How can a nanobody grip a surface that mixes greasy side chains with polar groups? Covering leucine or valine releases water at a profit, but burying a polar group is costly unless it finds a new hydrogen-bond partner. Here the target is PRTRC system protein C from Bacteroidota, possibly just one domain of it.

Target: MLLAKQLVREFILDDNGQKITLSDPESNWSVQAVLNFYSNTYPILTTAKVSEPVIIDGTILYRFESAIGTKG

Starting nanobody: QVQLVESGGGLVQAGGSLRLSCAASGRISSSYIFGWFRQAPGKERDIVAAISWSSGSTYYADSVKGRFTISRDNAKNTVYLQMNSLKPEDTAVYYCNAQDPNSPDGKPLESWGQGTQVTVSS

Predicted structure:
């Protein structure tokens, strides 16, 4: 039996009000693992936090919120 | 990890209603997403509805929109599926699913219940 497919996950890097949509590299990874993966490409994510999930239009939306990009 | 027990399935005439319950035991973090899936004989298991444990945001498959309502009671660790205006096409085993895709150790958590049969007669 195939495992039931999760809702499609979508990841948003929110950098100073700019939203960058990041694809799901592997559906079997935790969201923390996805964040760690993208931190190799976007160093600002090294200190980012993952938001709580919100379901919108059939997708599970996560935001990666960078502390560096939001310093005041 | 959570354990899930479904209840509330049964035989009902078309046009009728049923309420499914999914009782969760164990630790439920705020990142959990609960879902109802269904599987008719010879078919793949399809998503019916989903709800975020923390935000309460929901998703419904097109085939059930306006007829089914997913809800949760955080105090009782229970997720519900209210099924109204049932059709013979809704006949399936209904499964509760719980996922924590943001576990601290990088391993996603997923649990399934045993399933509860819903049969809608014409």
């Amino acid at each position: 039996m195939l495992l039931a497919k999760q809702l499609v996950r979508e990841f948003i890097l929110d950098d100073n009000g700019q939203k960058i949509t990041l694809s799901d590299p592997e559906s079997n990874w935790s969201v923390q693992a996805v964040l760690n993966f993208y931190s190799n490409t976007y160093p600002i994510l090294t200190t980012a936090k993952v938001s709580e999930p919100v379901i919108i239009d059939g997708t599970i939306l996560y935001r990666f919120e960078s502390a560096i990009g939001t310093k005041g | 990890q959570v354990q899930l027990v479904e209840s509330g399935g049964g035989l009902v005439q078309a046009g009728g209603s049923l309420r499914l319950s999914c009782a969760a035991s164990g630790r439920i973090s705020s990142s959990y997403i609960f879902g109802w899936f269904r599987q008719a004989p010879g078919k793949e298991r399809d998503i019916v509805a989903a709800i975020s444990w923390s935000s309460g945001s929901t998703y419904y498959a097109d085939s059930v929109k306006g007829r089914f309502t997913i809800s949760r009671d955080n105090a009782k660790n229970t997720v519900y599926l209210q099924m109204n205006s049932l059709k013979p096409e809704d006949t399936a085993v209904y499964y509760c699913n719980a996922q924590d895709p943001n576990s601290p150790d990088g391993k996603p958590l997923e649990s399934w219940g045993q399933g509860t049969q819903v049969t809608v007669s014409s």

Predicted structures of the complex and their calculated ratings decide every effect on binding here; nothing is measured. Numbering runs sequentially along each chain, not by an antibody scheme. Every swap is in the binder, and each mutant is built on and compared with the working design, the best so far.

What happens when S52R and Y59F in CDR2 are combined with N102Q in CDR3? Predicted binding is greatly reduced. Originally, binder S52 and N102 hydrogen-bond to the backbone of target P53 and Q32, respectively, while binder Y59 rests on target L7 and G58. The mutant cannot be placed reliably, so no single swap can be blamed. The starting design stays.

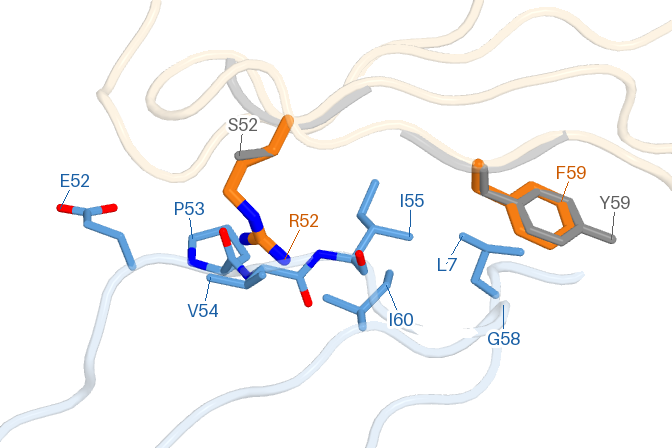
Y59F and S52R, laid onto the earlier pose near target L7, P53 and I55, with old side chains gray, new ones orange and target residues blue. The close-ups each come from a single predicted structure, whose polar contacts are dashed; the text follows the consensus of the predictions, so the two can differ.

What does S52T do alone? It is predicted to boost binding greatly, and becomes the working design. Serine's hydrogen bond to target P53 gives way to threonine packing against P53, V54 and I55. The added methyl group probably suits this nonpolar stretch. Elsewhere, binder Y59 reaches target I55, binder I47 gains a backbone hydrogen bond to target Q6, and binder F37 shifts from target A4 to L2.

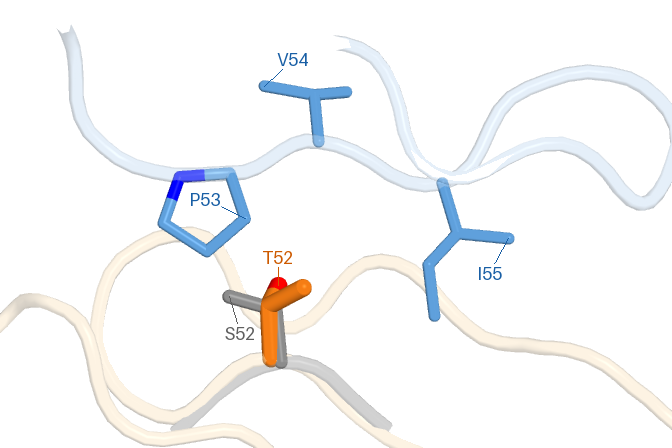
S52T beside target P53, V54 and I55.

How does S57R, also in CDR2, fare? The calculation strongly disfavors it, and it is dropped. Serine lies against target I55 and hydrogen-bonds to its backbone. With arginine no dependable pose emerges; a long, charged chain may be unable to reproduce that close fit.

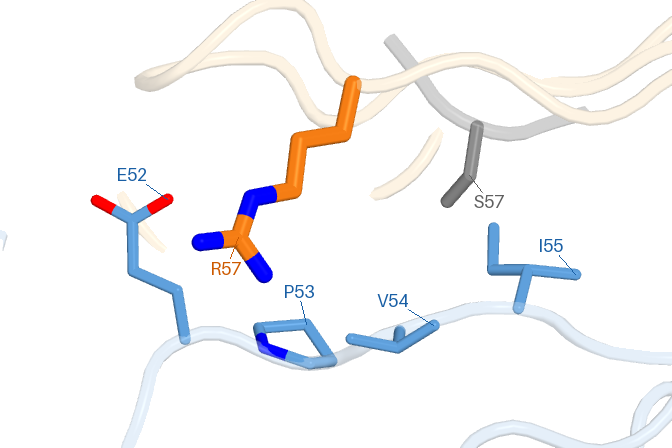
S57R with target residues E52 to I55.

What about S54Y in CDR2 together with P101Y and K107N in CDR3? Predicted binding is reduced, so none is kept. Binder Y54 meets target E52 through its backbone and by packing, replacing serine's hydrogen bond. Binder Y101 spreads over target V50 to P53 and Y62 but lacks proline's backbone pairing with target V31. Binder residue 107 loses a faint contact, and binder S30 lets go of target E52. The new contacts may not repay the lost ones, though the swaps cannot be separated here.

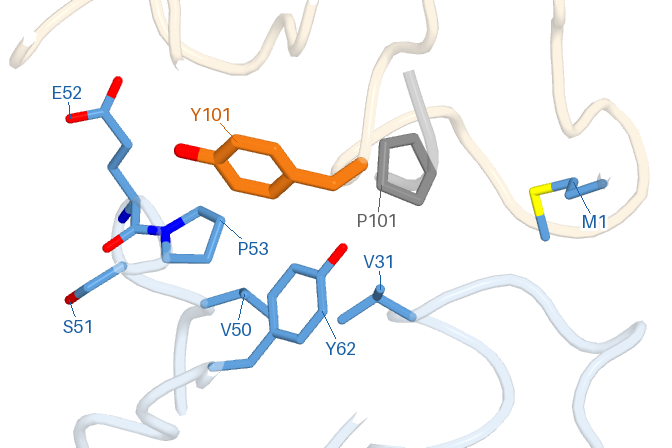
P101Y among target V31, V50 to P53 and Y62.

And K107N by itself? Predicted binding is essentially unchanged, and lysine stays. It only grazes target S30, and asparagine makes no lasting contact. This suggests that the preceding loss comes from one or both tyrosines.

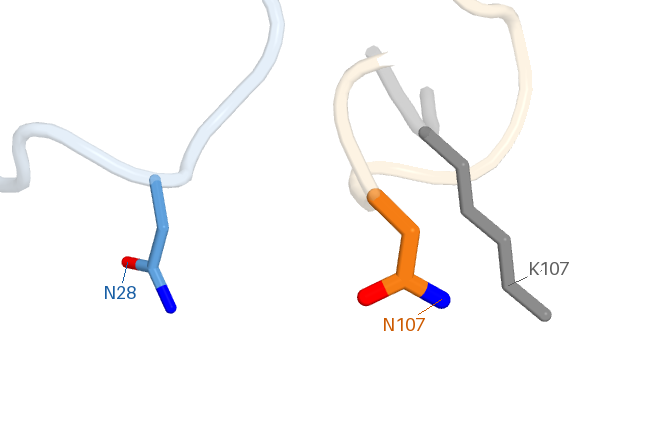
K107N near target N28.

What follows from A50L in CDR2? It is computed to be unfavorable and is set aside. Alanine skims target L3, L7 and I55, whereas leucine presses on L7 and I55. However, binder I33 loses target L3, binder F37 loses L2, and binder I47 loses its bond to Q6. The larger side chain seems to prop the surfaces apart.

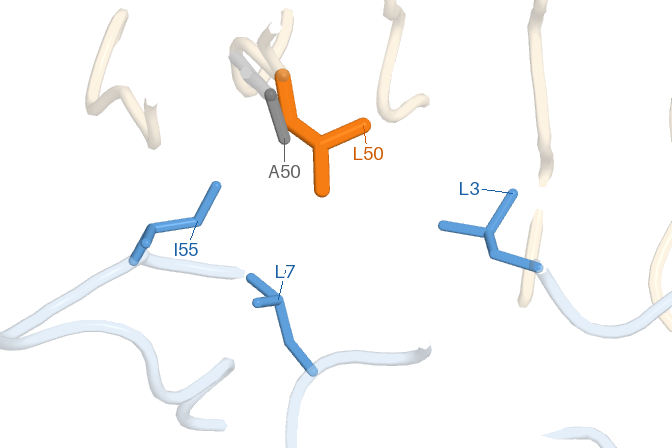
A50L facing target L3, L7 and I55.

How does the model treat S55E in the same loop? Predicted binding stays about level, so serine remains. Serine brushes target P53 and V54; glutamate packs against V54, while binder N102 loses its packing with target V31. The new charge finds no evident partner.

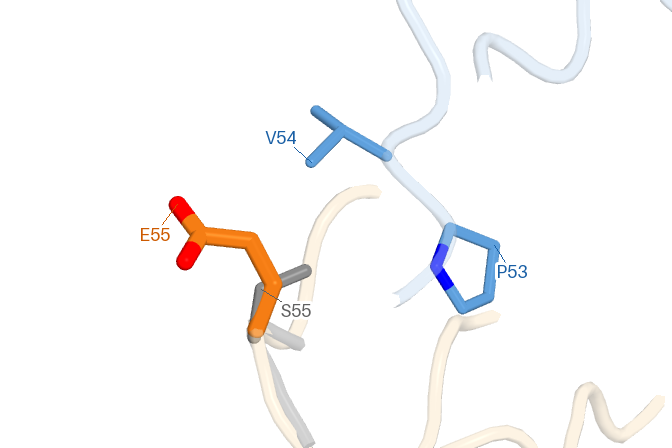
S55E next to target P53 and V54.

What if S54H and Y59I in CDR2 join E110R in CDR3? This mutant is far less likely to bind, by the model, and is discarded. Beforehand, binder S54 hydrogen-bonds to target E52, binder Y59 covers target L7, I55 and G58, and binder E110 bonds to the backbone of target L2. Afterward the pose is too uncertain to read, and any of the swaps could be responsible.

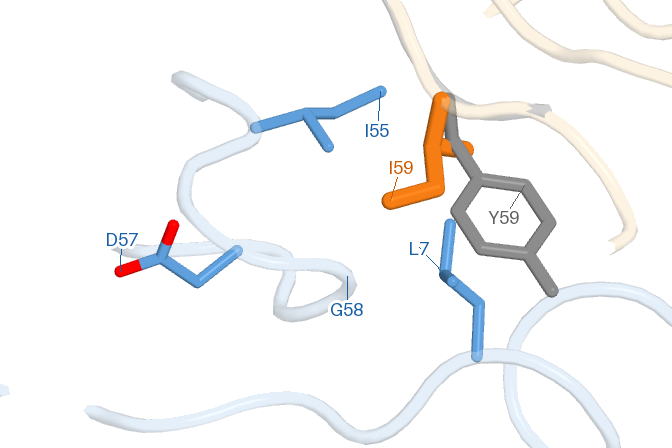
Y59I, laid onto the earlier pose, near target L7, I55 and G58.

What is the effect of P108L in CDR3? Predicted binding is greatly improved, and the swap joins S52T in the working design. Proline lies on target M1, N28, W29 and S30. Leucine packs more narrowly, on N28, but adds a backbone-to-backbone hydrogen bond with it. Proline has no amide hydrogen to donate, so freeing that group plausibly explains the gain, even though binder S30 loses packing with target E52.

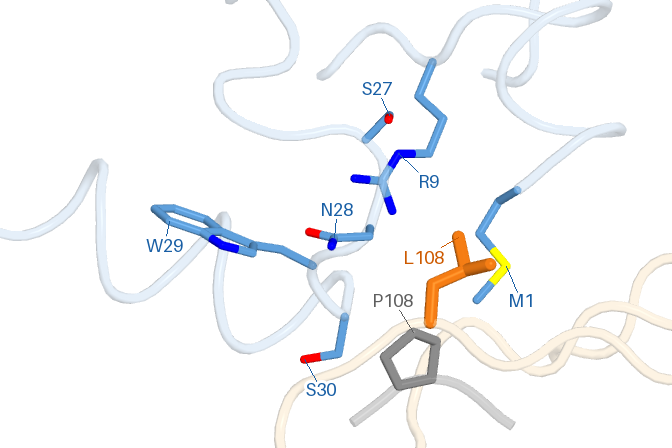
P108L with target M1, N28, W29 and S30.

Where does N102S in CDR3 leave things? The calculation shows no real preference, and asparagine is retained. In this working design it only skirts target S30, V31 and Q32, and serine skirts V31, so little appears to be at stake.

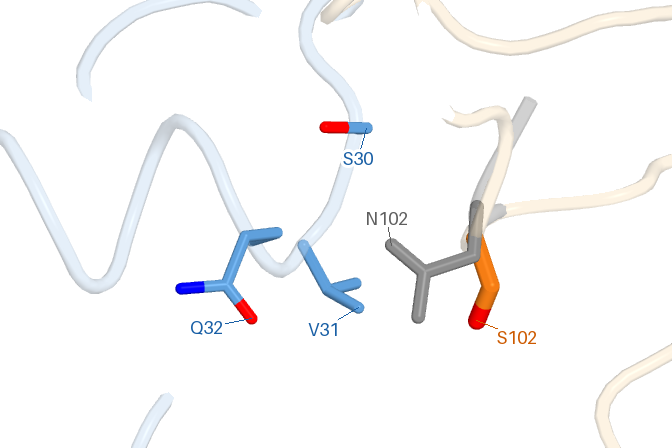
N102S near target S30, V31 and Q32.

What comes of Q99E, also in CDR3? Predicted binding holds steady, and the swap is not adopted. Both similarly shaped side chains lean on target L3, which suggests that shape matters more than charge here. Binder L108 also reaches target W29, without evident benefit.

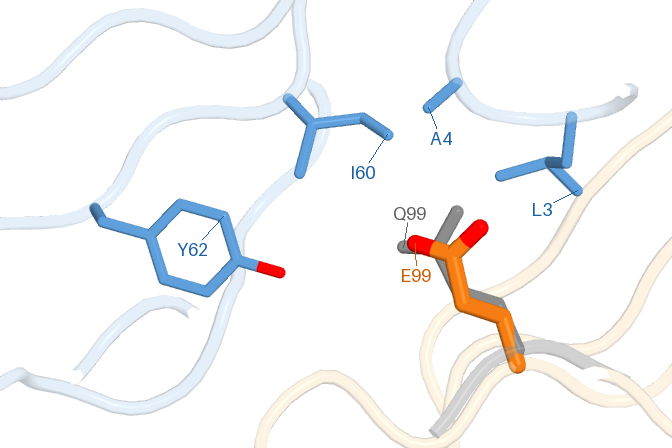
Q99E beside target L3 and A4.

How does T52Q compare in CDR2? It is predicted to diminish binding, so threonine stays. Glutamine keeps target P53 and I55 but loses V54. Since threonine also outperforms serine, a compact, branched side chain appears to fit best.

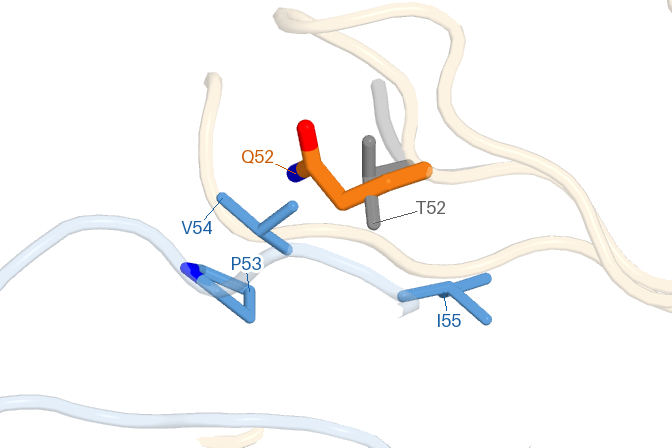
T52Q against target P53, V54 and I55.

What does K107G do to CDR3? It is computed to be highly unfavorable and is rejected. Lysine has only glancing contact with target N28, W29 and S30, and glycine with M1. Yet the backbone pairings of binder P101, G106 and L108 with target V31, S30 and N28 all vanish, despite new packing on target E52 and Y62. Asparagine is tolerated in the earlier design, so the likely cause is glycine's flexibility unsettling the loop rather than the missing charge.

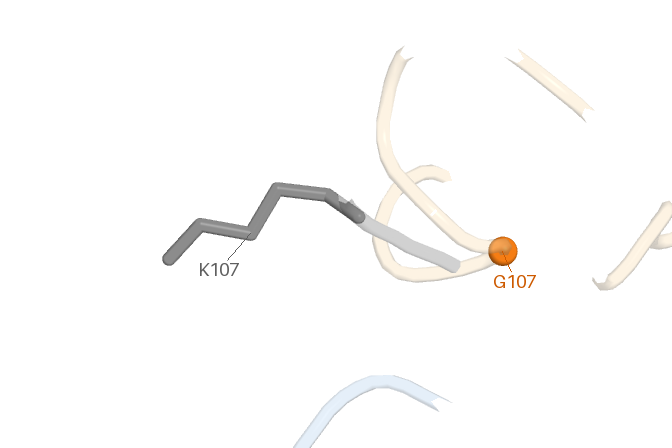
K107G, with the old binder laid onto the new pose and no target residue close enough to draw.

How is S57D in CDR2 judged? The calculation disfavors it, and serine is kept. Aspartate preserves both the packing and the hydrogen bond with target I55 and adds contact with V54, so contacts do not explain the loss. Given arginine's result, either charge may be unwelcome beside this nonpolar strand.

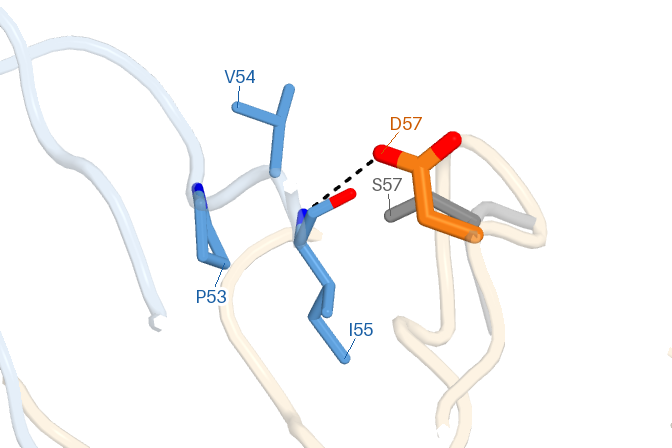
S57D alongside target V54 and I55.

What about N97M at the base of CDR3? Predicted binding is roughly unchanged, and the working design stands. Methionine packs against target L3, which asparagine hardly reaches, and binder L108 picks up target W29. Extra nonpolar contact does not guarantee a gain.

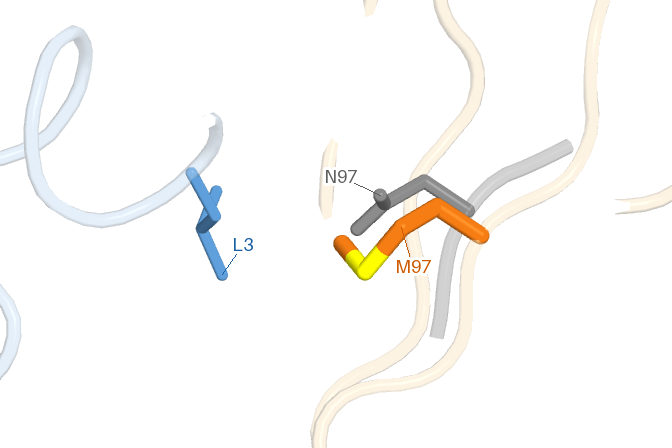
N97M near target L3.

What results from S31Y in CDR1 with S103P and G106D in CDR3? Predicted binding is improved, and all are carried forward. Binder S31 only brushes target P53, whereas tyrosine lies along target V50, S51 and E52 and hydrogen-bonds to the V50 backbone. Binder residue 103 remains marginal, and D106 keeps glycine's backbone pairing with target S30 while losing another bond to it. Binder D105 now bonds to target S30, binder K107 packs on target N28, and binder S30 regains packing on target E52. Broader coverage and a stiffer loop may both help, but no swap is tested alone.

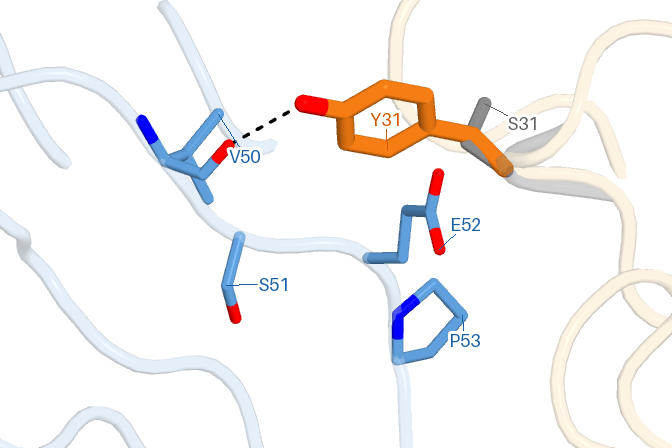
S31Y with target V50, S51, E52 and P53.

The best design overall carries S31Y, S52T, S103P, G106D and P108L. It has a confidently modelled interface, and its predicted binding is greatly improved over the start.

Final nanobody: QVQLVESGGGLVQAGGSLRLSCAASGRISSYYIFGWFRQAPGKERDIVAAITWSSGSTYYADSVKGRFTISRDNAKNTVYLQMNSLKPEDTAVYYCNAQDPNPPDDKLLESWGQGTQVTVSS

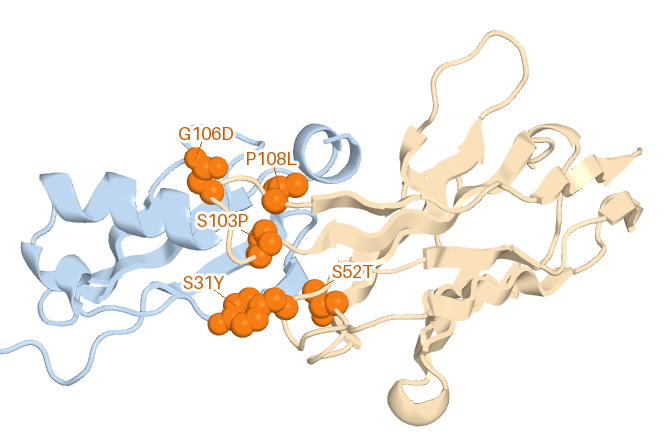
The whole final complex, target pale blue and binder pale orange, with side chains that differ from the start as orange spheres.

The predictions favor a binder that matches three regions. Along the target stretch from V50 to I55, they favor compact threonine at binder 52, small neutral serine at 57, and hydrogen bonds to target E52, supplied by binder S30 and S54. Tyrosine at binder 31 extends this coverage, though its own contribution is unproven.

At target N28 to V31, they favor backbone pairing through binder 101, 106 and 108, with leucine preferred to proline at 108. Around target L2, L3 and L7, the favored design offers nonpolar packing from binder I33, F37, I47, Y59 and W112, while keeping position 50 small.

The calculations argue against long side chains at binder 52, charge at 57, bulk at 50 and glycine at 107. The swaps tried alone at 55, 97, 99 and 102 make little predicted difference.